The target is a DUF3846 domain-containing protein from Actinomycetota.

Target sequence: MKRTLDVMVVPVGREPELKTLESDENGSFLKALQGCVGGLIEPLPWLFGDAPAGYCNEEGALGATFLDANRAVYADKAMEDAGFLSQLDFRTPVREGDLYAIVFGDMVFTGFDPDTGGSRDISPEECERVRERFGGAESIDSGASELLFLARSGRPRR

Starting nanobody, numbered sequentially along the chain: QVQLVESGGGLVQTGGSLRLSCAASGRTSSLIRVGWFRQAPGKEREFVSSINLKTGRTFYANSVKGRFTISRDNAKNTVYLQMNSLKAEDTAVYYCAASTKDSGKQIFVELIDYWGQGTQVTVSS

A model of the two together, with the target as the first chain:
Amino acid sequence: MKRTLDVMVVPVGREPELKTLESDENGSFLKALQGCVGGLIEPLPWLFGDAPAGYCNEEGALGATFLDANRAVYADKAMEDAGFLSQLDFRTPVREGDLYAIVFGDMVFTGFDPDTGGSRDISPEECERVRERFGGAESIDSGASELLFLARSGRPRR
Amino acid sequence: QVQLVESGGGLVQTGGSLRLSCAASGRTSSLIRVGWFRQAPGKEREFVSSINLKTGRTFYANSVKGRFTISRDNAKNTVYLQMNSLKAEDTAVYYCAASTKDSGKQIFVELIDYWGQGTQVTVSS
């Protein structure tokens, strides 16, 4: 049975945007989600705590250039307290505000239904969270800006 | 590649106990998450419990917390679901499911790579 799913895509270089996906014949959204990110999906559980749930291309960083840099992700207090290590070197503990990761390629965000373990339509509140975090010119340029700084200096801005 | 075989289902009275087993065979080293879903006739399949095979972290649906316990025996490539204080609403076919990816959440059906055939649990009063 084909179904639909409302999602928010965060494309490289552009504002977050709503999109409606179609499931396959078995009701699975896997292929549709893969289409959004351009490859096999990798969960981003450190963003938003599944409200909404986020995904990117599992291989998005392979061969990536400045044109593929999407958004910079900075550590929050919870990540500092949990002892997260920077994804830039996998050795340095992050502190609140430190550059944690640069996401390459498009991202997609959905709602998550813990009762079924499946996706649900992204809610208006969840859309606002994505727009607040990843909208606006500073955020849109953040991945490329941080990647350029790394290339010039050999270290993250903070 | 991986096969999941459930066992331990059956008929039990309200208040009773059952232990389900999910035995994995094949290329089991790739598995990261194993969990249980259930489906009663005419109802949508629902999440029951899961365990991360690498960390041991467990997750439970609210309807089974305090009554069900998931555990693993990595040497036997087997995951268990101990079901205590069974109720009529626990009657369902129970399915084992496994994923090679960690979604960061309890379990994500879109990332499930393998399903078992199911085992019937019937709770009678």

Each effect described here rests on how a predicted model of the complex is rated, so structures and outcomes alike are computed, not measured.

The first round makes S103G in the binder's CDR3 loop, and predicted affinity is higher than for the starting design. Serine and glycine both only graze target Pro43 and Pro45. The differences lie elsewhere: binder Lys105 gains a backbone hydrogen bond to target Asp50, and binder framework residue Glu44 forms a salt bridge with target Arg3. Glycine allows backbone angles that serine disfavors, which may help the loop settle against the target. S103G is carried forward.

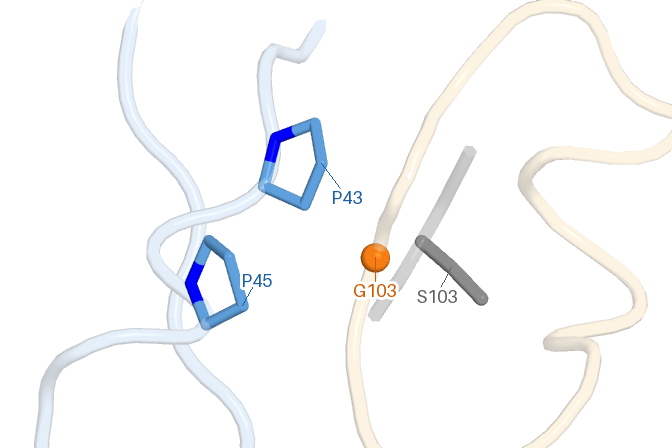
S103G beside target Pro43 and Pro45, with the old side chain in gray, the new one in orange and target residues in blue. These views use one predicted model apiece and draw its polar contacts as dashes; the text counts only contacts that most of the models share.

Round 2 tests L111G, also in CDR3, which underperforms the best design so far by a wide margin in silico. Binder Leu111 rests against target Ile41, Pro43 and Tyr55, a hydrophobic patch on the strands. With glycine, the model finds no reliable placement for the binder. Losing the side chain probably leaves this patch uncovered, and may also loosen the loop. Leucine stays.

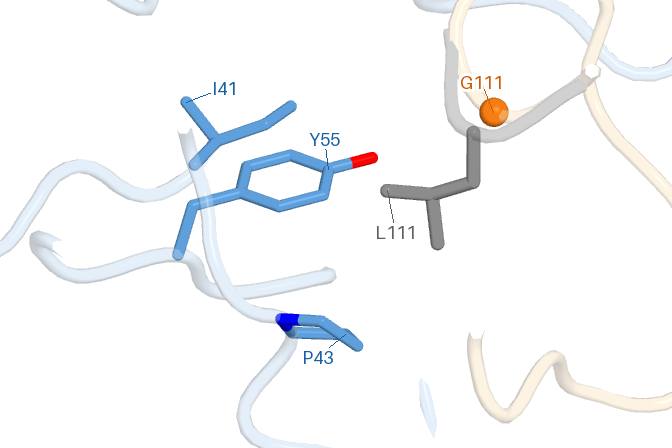
The L111G variant laid onto the earlier design's pose, with target Ile41, Pro43 and Tyr55.

With the CDR3 substitution V109A in round 3, predicted affinity is much lower. Binder Val109 makes a backbone-to-backbone hydrogen bond with target Gly117 and lies against target Gly117 and Gly118, whereas the alanine variant cannot be placed with confidence. Alanine has the same backbone groups, so the side chain evidently matters. Valine branches at its beta carbon, which favors an extended backbone and may hold the hydrogen bond in register. Valine is retained.

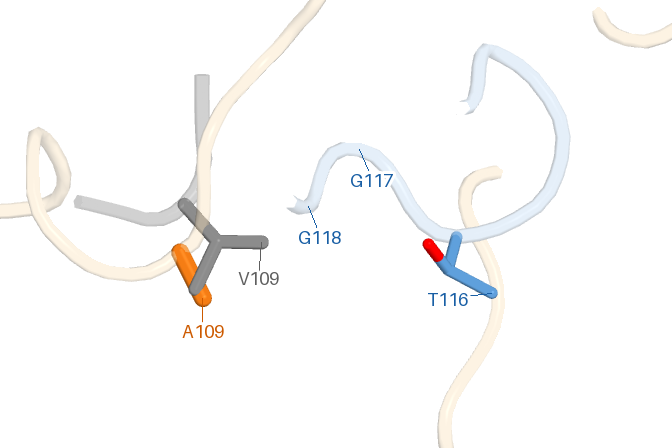
The V109A variant laid onto the earlier design's pose, with target Thr116, Gly117 and Gly118.

Round 4 combines K105R+V109L+E110P in CDR3, and the variant falls far short of the best design so far in silico. Beforehand, binder Lys105 contacts target Gly49 and Asp50, and binder Val109 pairs with target Gly117. Binder Glu110 leans on the helical target residues Leu30 and Leu33 and hydrogen-bonds to target Ser119. Afterwards, no dependable binding arrangement emerges. Leucine lacks valine's beta branch, and proline restricts the backbone and offers no polar side chain, but the loss cannot be assigned to any one substitution. None is kept.

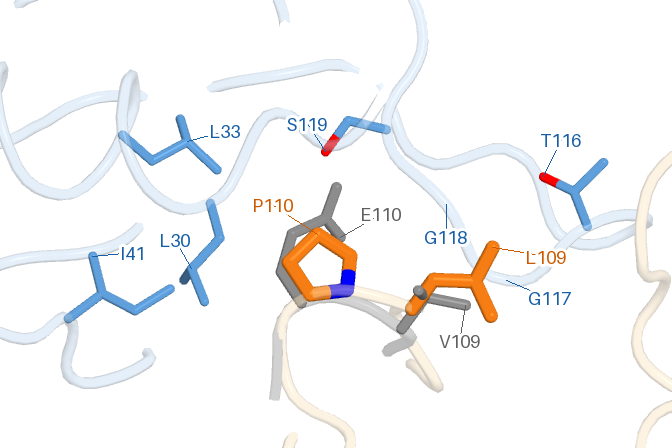
V109L and E110P from the round 4 variant laid onto the earlier design's pose, near target Leu30, Leu33, Gly117 and Ser119.

F108Y, the CDR3 substitution of round 5, outperforms the best design so far in silico. Binder Phe108 sits against target Asp50, Ala53, Tyr55 and Phe112, a largely hydrophobic site with an acidic edge. Tyrosine preserves all of this packing and adds a hydrogen bond to Asp50. Its hydroxyl probably accounts for the gain by giving the aspartate a partner while the ring stays in place. The gain comes even though binder Glu44 loses its salt bridge with target Arg3. F108Y joins S103G.

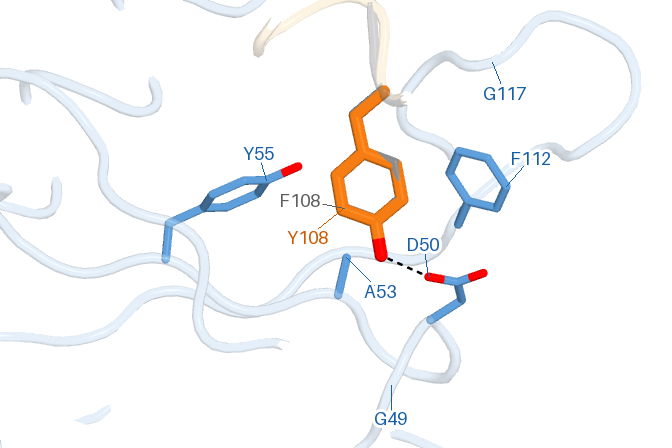
F108Y among target Asp50, Ala53, Tyr55 and Phe112.

In round 6, Y108A+V109I+E110Q gives a much lower predicted affinity. Binder Ala108 only brushes target Phe112 and Gly117, giving up the tyrosine's packing and its bond to target Asp50. Binder Ile109 keeps the backbone bond to Gly117. Binder Gln110 hydrogen-bonds to target Tyr55 and Ser119 but leaves target Leu33, and binder Gln106 loses its packing against target Pro114. The missing ring is a plausible cause, although this round does not separate the three substitutions. The set is discarded.

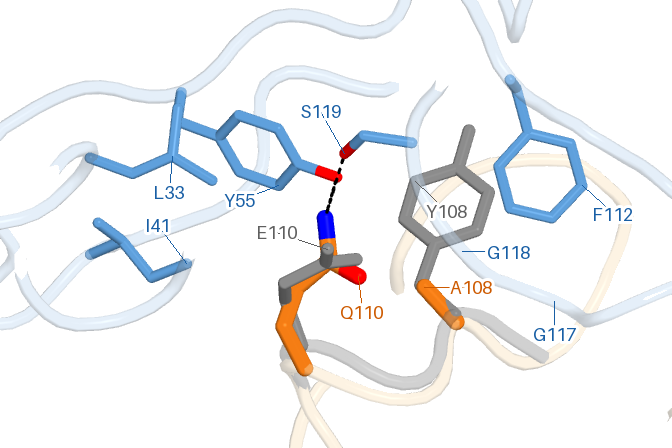
Y108A and E110Q from round 6, with target Leu33, Tyr55, Phe112 and Ser119.

Round 7 tries L111A, and predicted affinity is lower, though the drop is smaller than with glycine. Where binder Leu111 covers target Ile41, Pro43 and Tyr55, alanine makes only marginal contact with Pro43. Binder Tyr108 now reaches Pro43, and binder Glu44 regains its salt bridge with target Arg3, without making up the deficit. The order of leucine, alanine and glycine suggests that this patch rewards hydrophobic bulk. Leu111 remains.

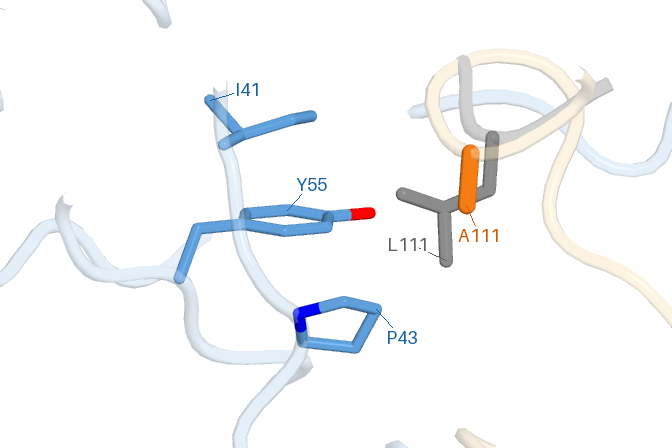
L111A facing target Ile41, Pro43 and Tyr55.

Round 8 introduces S99A+D102S+Q106F in CDR3, a combination that outperforms the best design so far in silico. Binder position 99 has no consistent contact before or after, and position 102 remains at the fringe of target Pro43 and Pro45. Binder Gln106 lies against target Phe112 and Pro114 and hydrogen-bonds to the Pro114 backbone. Phenylalanine gives up that bond, keeps both packing partners and also reaches target Asp50.

Elsewhere, binder Lys101 gains a hydrogen bond to the backbone of target Ile41, the backbone of binder Gly104 bonds to Asp50, and the salt bridge from binder Glu44 to target Arg3 returns. An aromatic ring should suit the Phe112 and Pro114 surface, and removing the charge of binder Asp102 may help near an acidic target, but the credit belongs to the set. All three substitutions are carried forward.

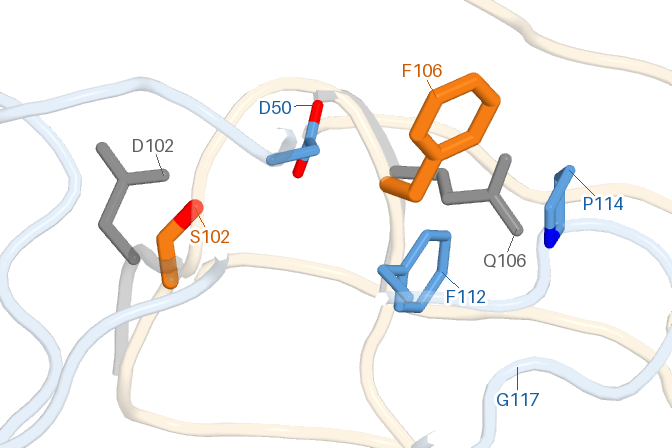
D102S and Q106F from round 8, with target Asp50, Phe112 and Pro114.

With Y108R in round 9, predicted affinity is essentially unchanged. Arginine replaces the tyrosine's hydrogen bond to target Asp50 with a salt bridge, still lies against target Ala53, Tyr55 and Phe112, and hydrogen-bonds to Tyr55 and the backbone of target Gly49. Its long chain and flat, charged tip seem able to stand in for the ring and hydroxyl. The extra polar contacts may be offset by losses nearby, including the bond from binder Lys101 to target Ile41. Tyrosine is kept.

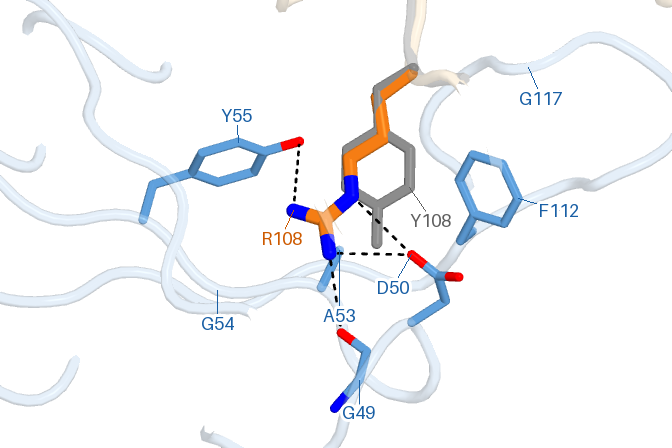
Y108R among target Gly49, Asp50, Ala53, Tyr55 and Phe112.

Y108L, in round 10, underperforms severely in silico. Leucine holds none of the tyrosine's contacts steadily, and the binder shifts on the target. Binder Glu44, Phe47 and Lys101 lose their bonds to target Arg3, Asp115 and Ile41, respectively. Hydrophobicity alone therefore appears insufficient at position 108. Phenylalanine, tyrosine and arginine all offer a flat group and a longer reach, which leucine lacks. The substitution is dropped.

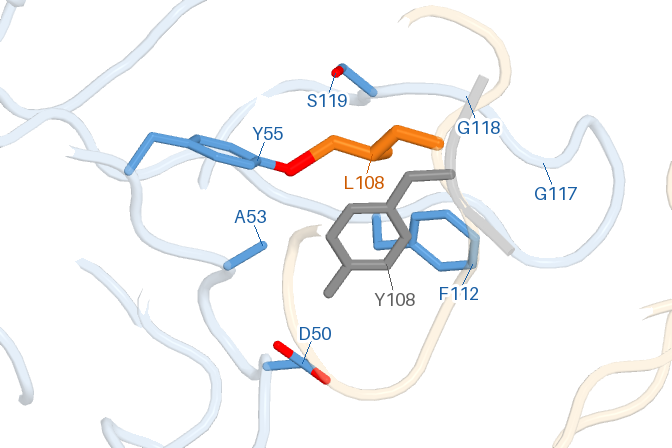
Y108L with target Asp50, Ala53, Tyr55 and Phe112.

Round 11 tests V109I alone, and the variant performs on a par with the best design so far in silico. Like valine, binder Ile109 lies against target Gly117 and forms the backbone hydrogen bond with it. Both residues are beta-branched, which fits the explanation offered for V109A. The result also suggests that isoleucine was not the main liability in round 6. Valine stays.

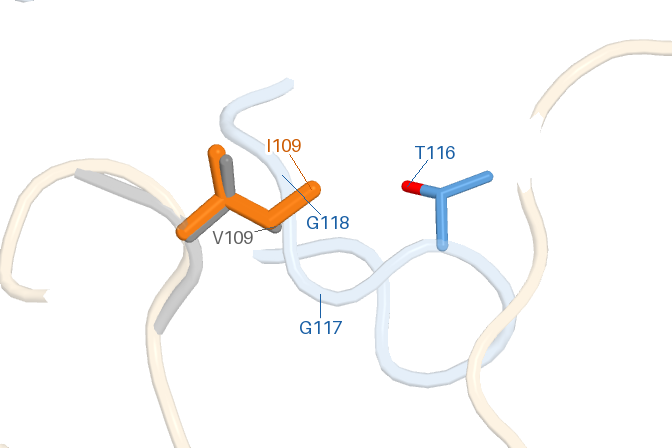
V109I alongside target Thr116, Gly117 and Gly118.

Predicted affinity holds about level with F106Y in round 12. At binder position 106, either ring lies against target Asp50, Phe112 and Pro114. Unlike the hydroxyl at position 108, this one gains no hydrogen bond, which may be why it adds nothing. Binder Glu44 loses its salt bridge with target Arg3 here, as it does in round 11, at no evident cost. Phenylalanine is retained.

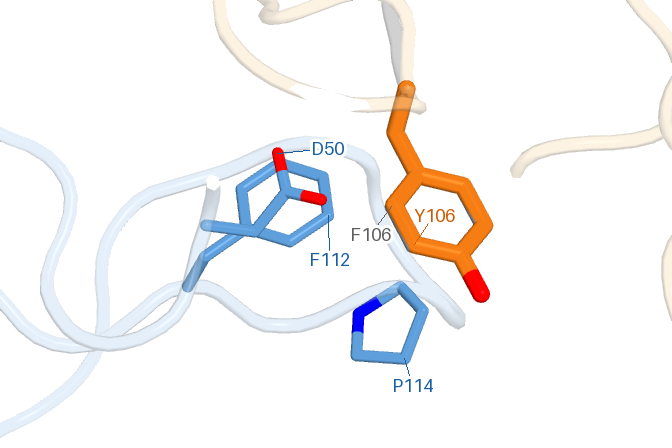
F106Y against target Asp50, Phe112 and Pro114.

Round 13 makes S102G, with no appreciable change in predicted affinity. Binder position 102 only skims target Pro43 and Pro45 with either residue, so there is little to lose by removing the side chain. The bond from binder Lys101 to the target Ile41 backbone disappears without a clear penalty. The benefit of glycine at position 103 does not extend to its neighbor, and serine stays.

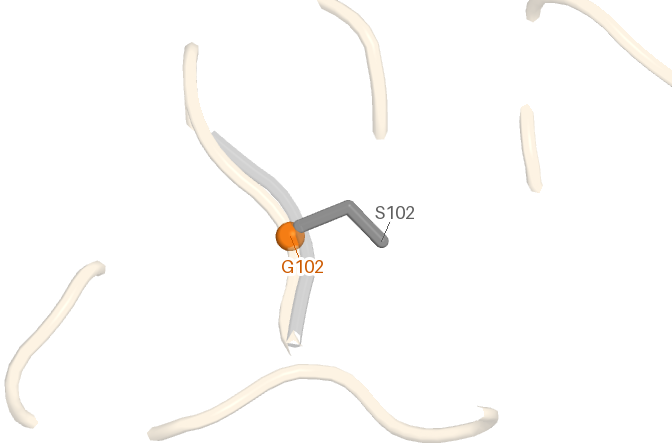
Close-up of S102G, with no target residue near enough to be drawn.

K105R on its own, in round 14, roughly matches the best design so far in silico. Binder Lys105 engages target Asp50 through its backbone, and arginine keeps that hydrogen bond while adding a salt bridge to the same residue. The bridge may be worth little because Asp50 already has several partners. This tolerance points toward V109L, E110P or both as the source of the loss in round 4, although the surrounding loop has since changed. Lysine is kept.

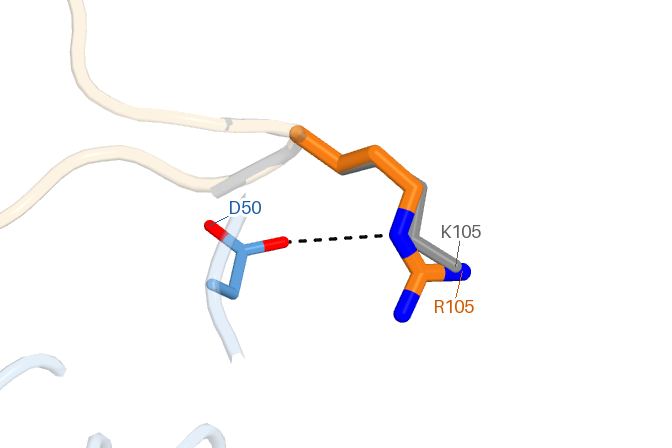
K105R next to target Asp50.

In round 15, Y108H leaves predicted affinity about the same. Histidine retains the hydrogen bond to target Asp50 and the packing against Asp50 and target Phe112, but the smaller ring no longer lies against target Ala53 or Tyr55. Meanwhile, binder Phe106 gains a backbone bond to Asp50, and binder Glu44 contacts target Thr116. Tyrosine, arginine and histidine thus appear to satisfy this site in a shared way, with a flat group that can bond to the aspartate. Tyr108 remains.

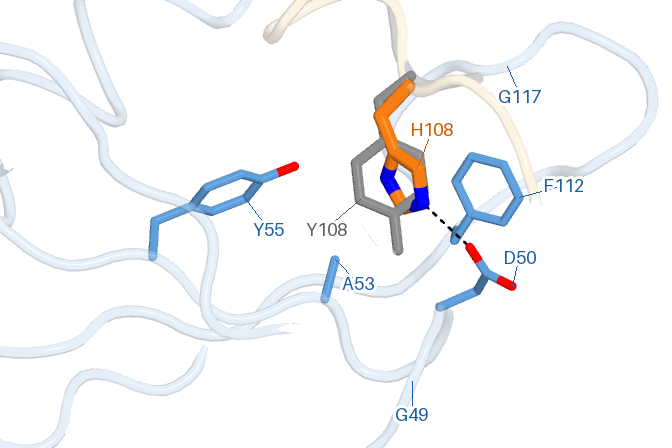
Y108H among target Asp50, Ala53, Tyr55 and Phe112.

Round 16 tests E110T, and predicted affinity is far lower. Binder Glu110 extends along target Leu30 and Leu33 and hydrogen-bonds to target Ser119, whereas the threonine variant yields no trustworthy model of the complex. Threonine is polar too, but it is short, branched and uncharged, and probably cannot serve both the leucines and the serine. Because glutamine was tried only in combination, the roles of length and charge remain unresolved. Glutamate stays.

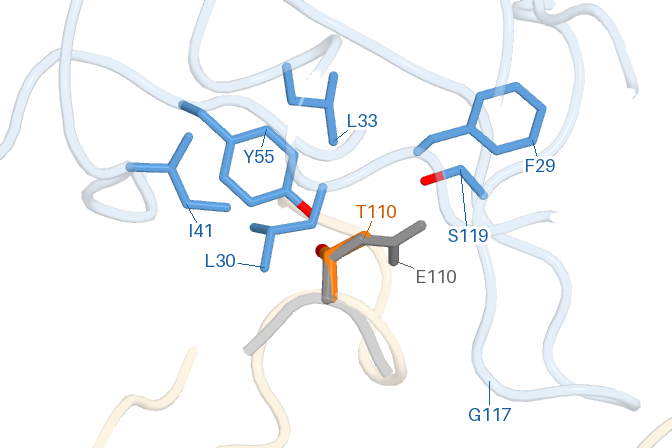
The E110T variant laid onto the earlier design's pose, with target Leu30, Leu33 and Ser119.

The CDR3 substitution I107V, in round 17, underperforms the best design so far by a large margin in silico. Both side chains make only glancing contact with target Phe112 and Gly117. Binder Lys101 loses its bond to target Ile41, but that bond is also lost in rounds 9 and 13 without penalty, so the contacts do not explain the result. Isoleucine may support the shape of the loop from within, and it is retained.

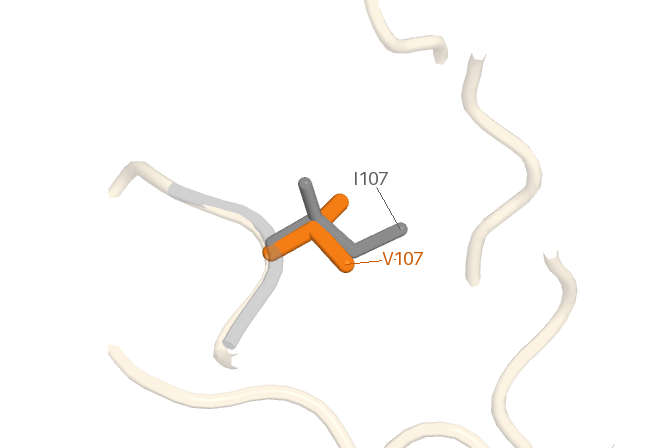
Close-up of I107V, with no target residue near enough to be drawn.

The best design overall is the one from round 8, carrying S99A+D102S+S103G+Q106F+F108Y. Its predicted affinity is much higher than that of the starting nanobody, and its interface is modelled with confidence.

Final sequence: QVQLVESGGGLVQTGGSLRLSCAASGRTSSLIRVGWFRQAPGKEREFVSSINLKTGRTFYANSVKGRFTISRDNAKNTVYLQMNSLKAEDTAVYYCAAATKSGGKFIYVELIDYWGQGTQVTVSS

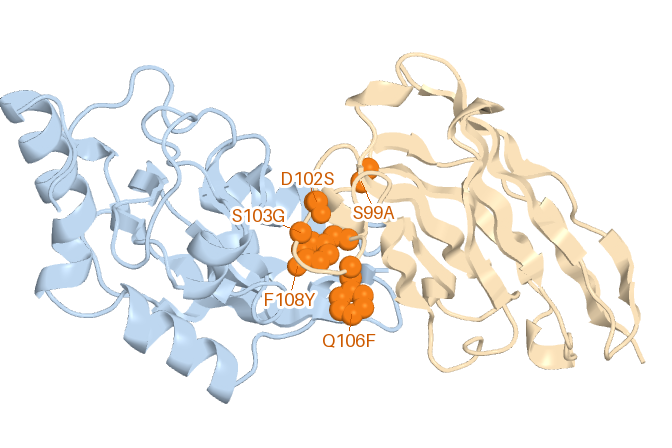
The whole final complex, with the target in pale blue, the binder in pale orange and the side chains that differ from the start as orange spheres.

Against this target, the predictions favor an interface carried mainly by CDR3, especially binder positions 108 to 111. Position 108 does best with a flat group that lies on target Phe112 and bonds to target Asp50, as tyrosine, histidine and arginine do. Position 109 suits valine or isoleucine, with its backbone paired to target Gly117. Glutamate at 110 spans target Leu30, Leu33 and Ser119, and leucine at 111 covers target Ile41, Pro43 and Tyr55. Around this core, the models favor glycine at 103 and isoleucine at 107, and accept either phenylalanine or tyrosine at 106 against target Phe112 and Pro114.

Supporting contacts come from binder Lys101, which forms a salt bridge with target Glu58, from the backbones of binder Gly104 and Lys105 at target Asp50, and from the backbone of binder framework residue Phe47 at target Asp115. The salt bridge from binder Glu44 to target Arg3 comes and goes without tracking the outcome, and adding one to Asp50 brings no predicted gain. The substitutions to avoid are leucine at 108 and those that trim the core: valine at 107, alanine at 109, threonine at 110, and alanine or glycine at 111.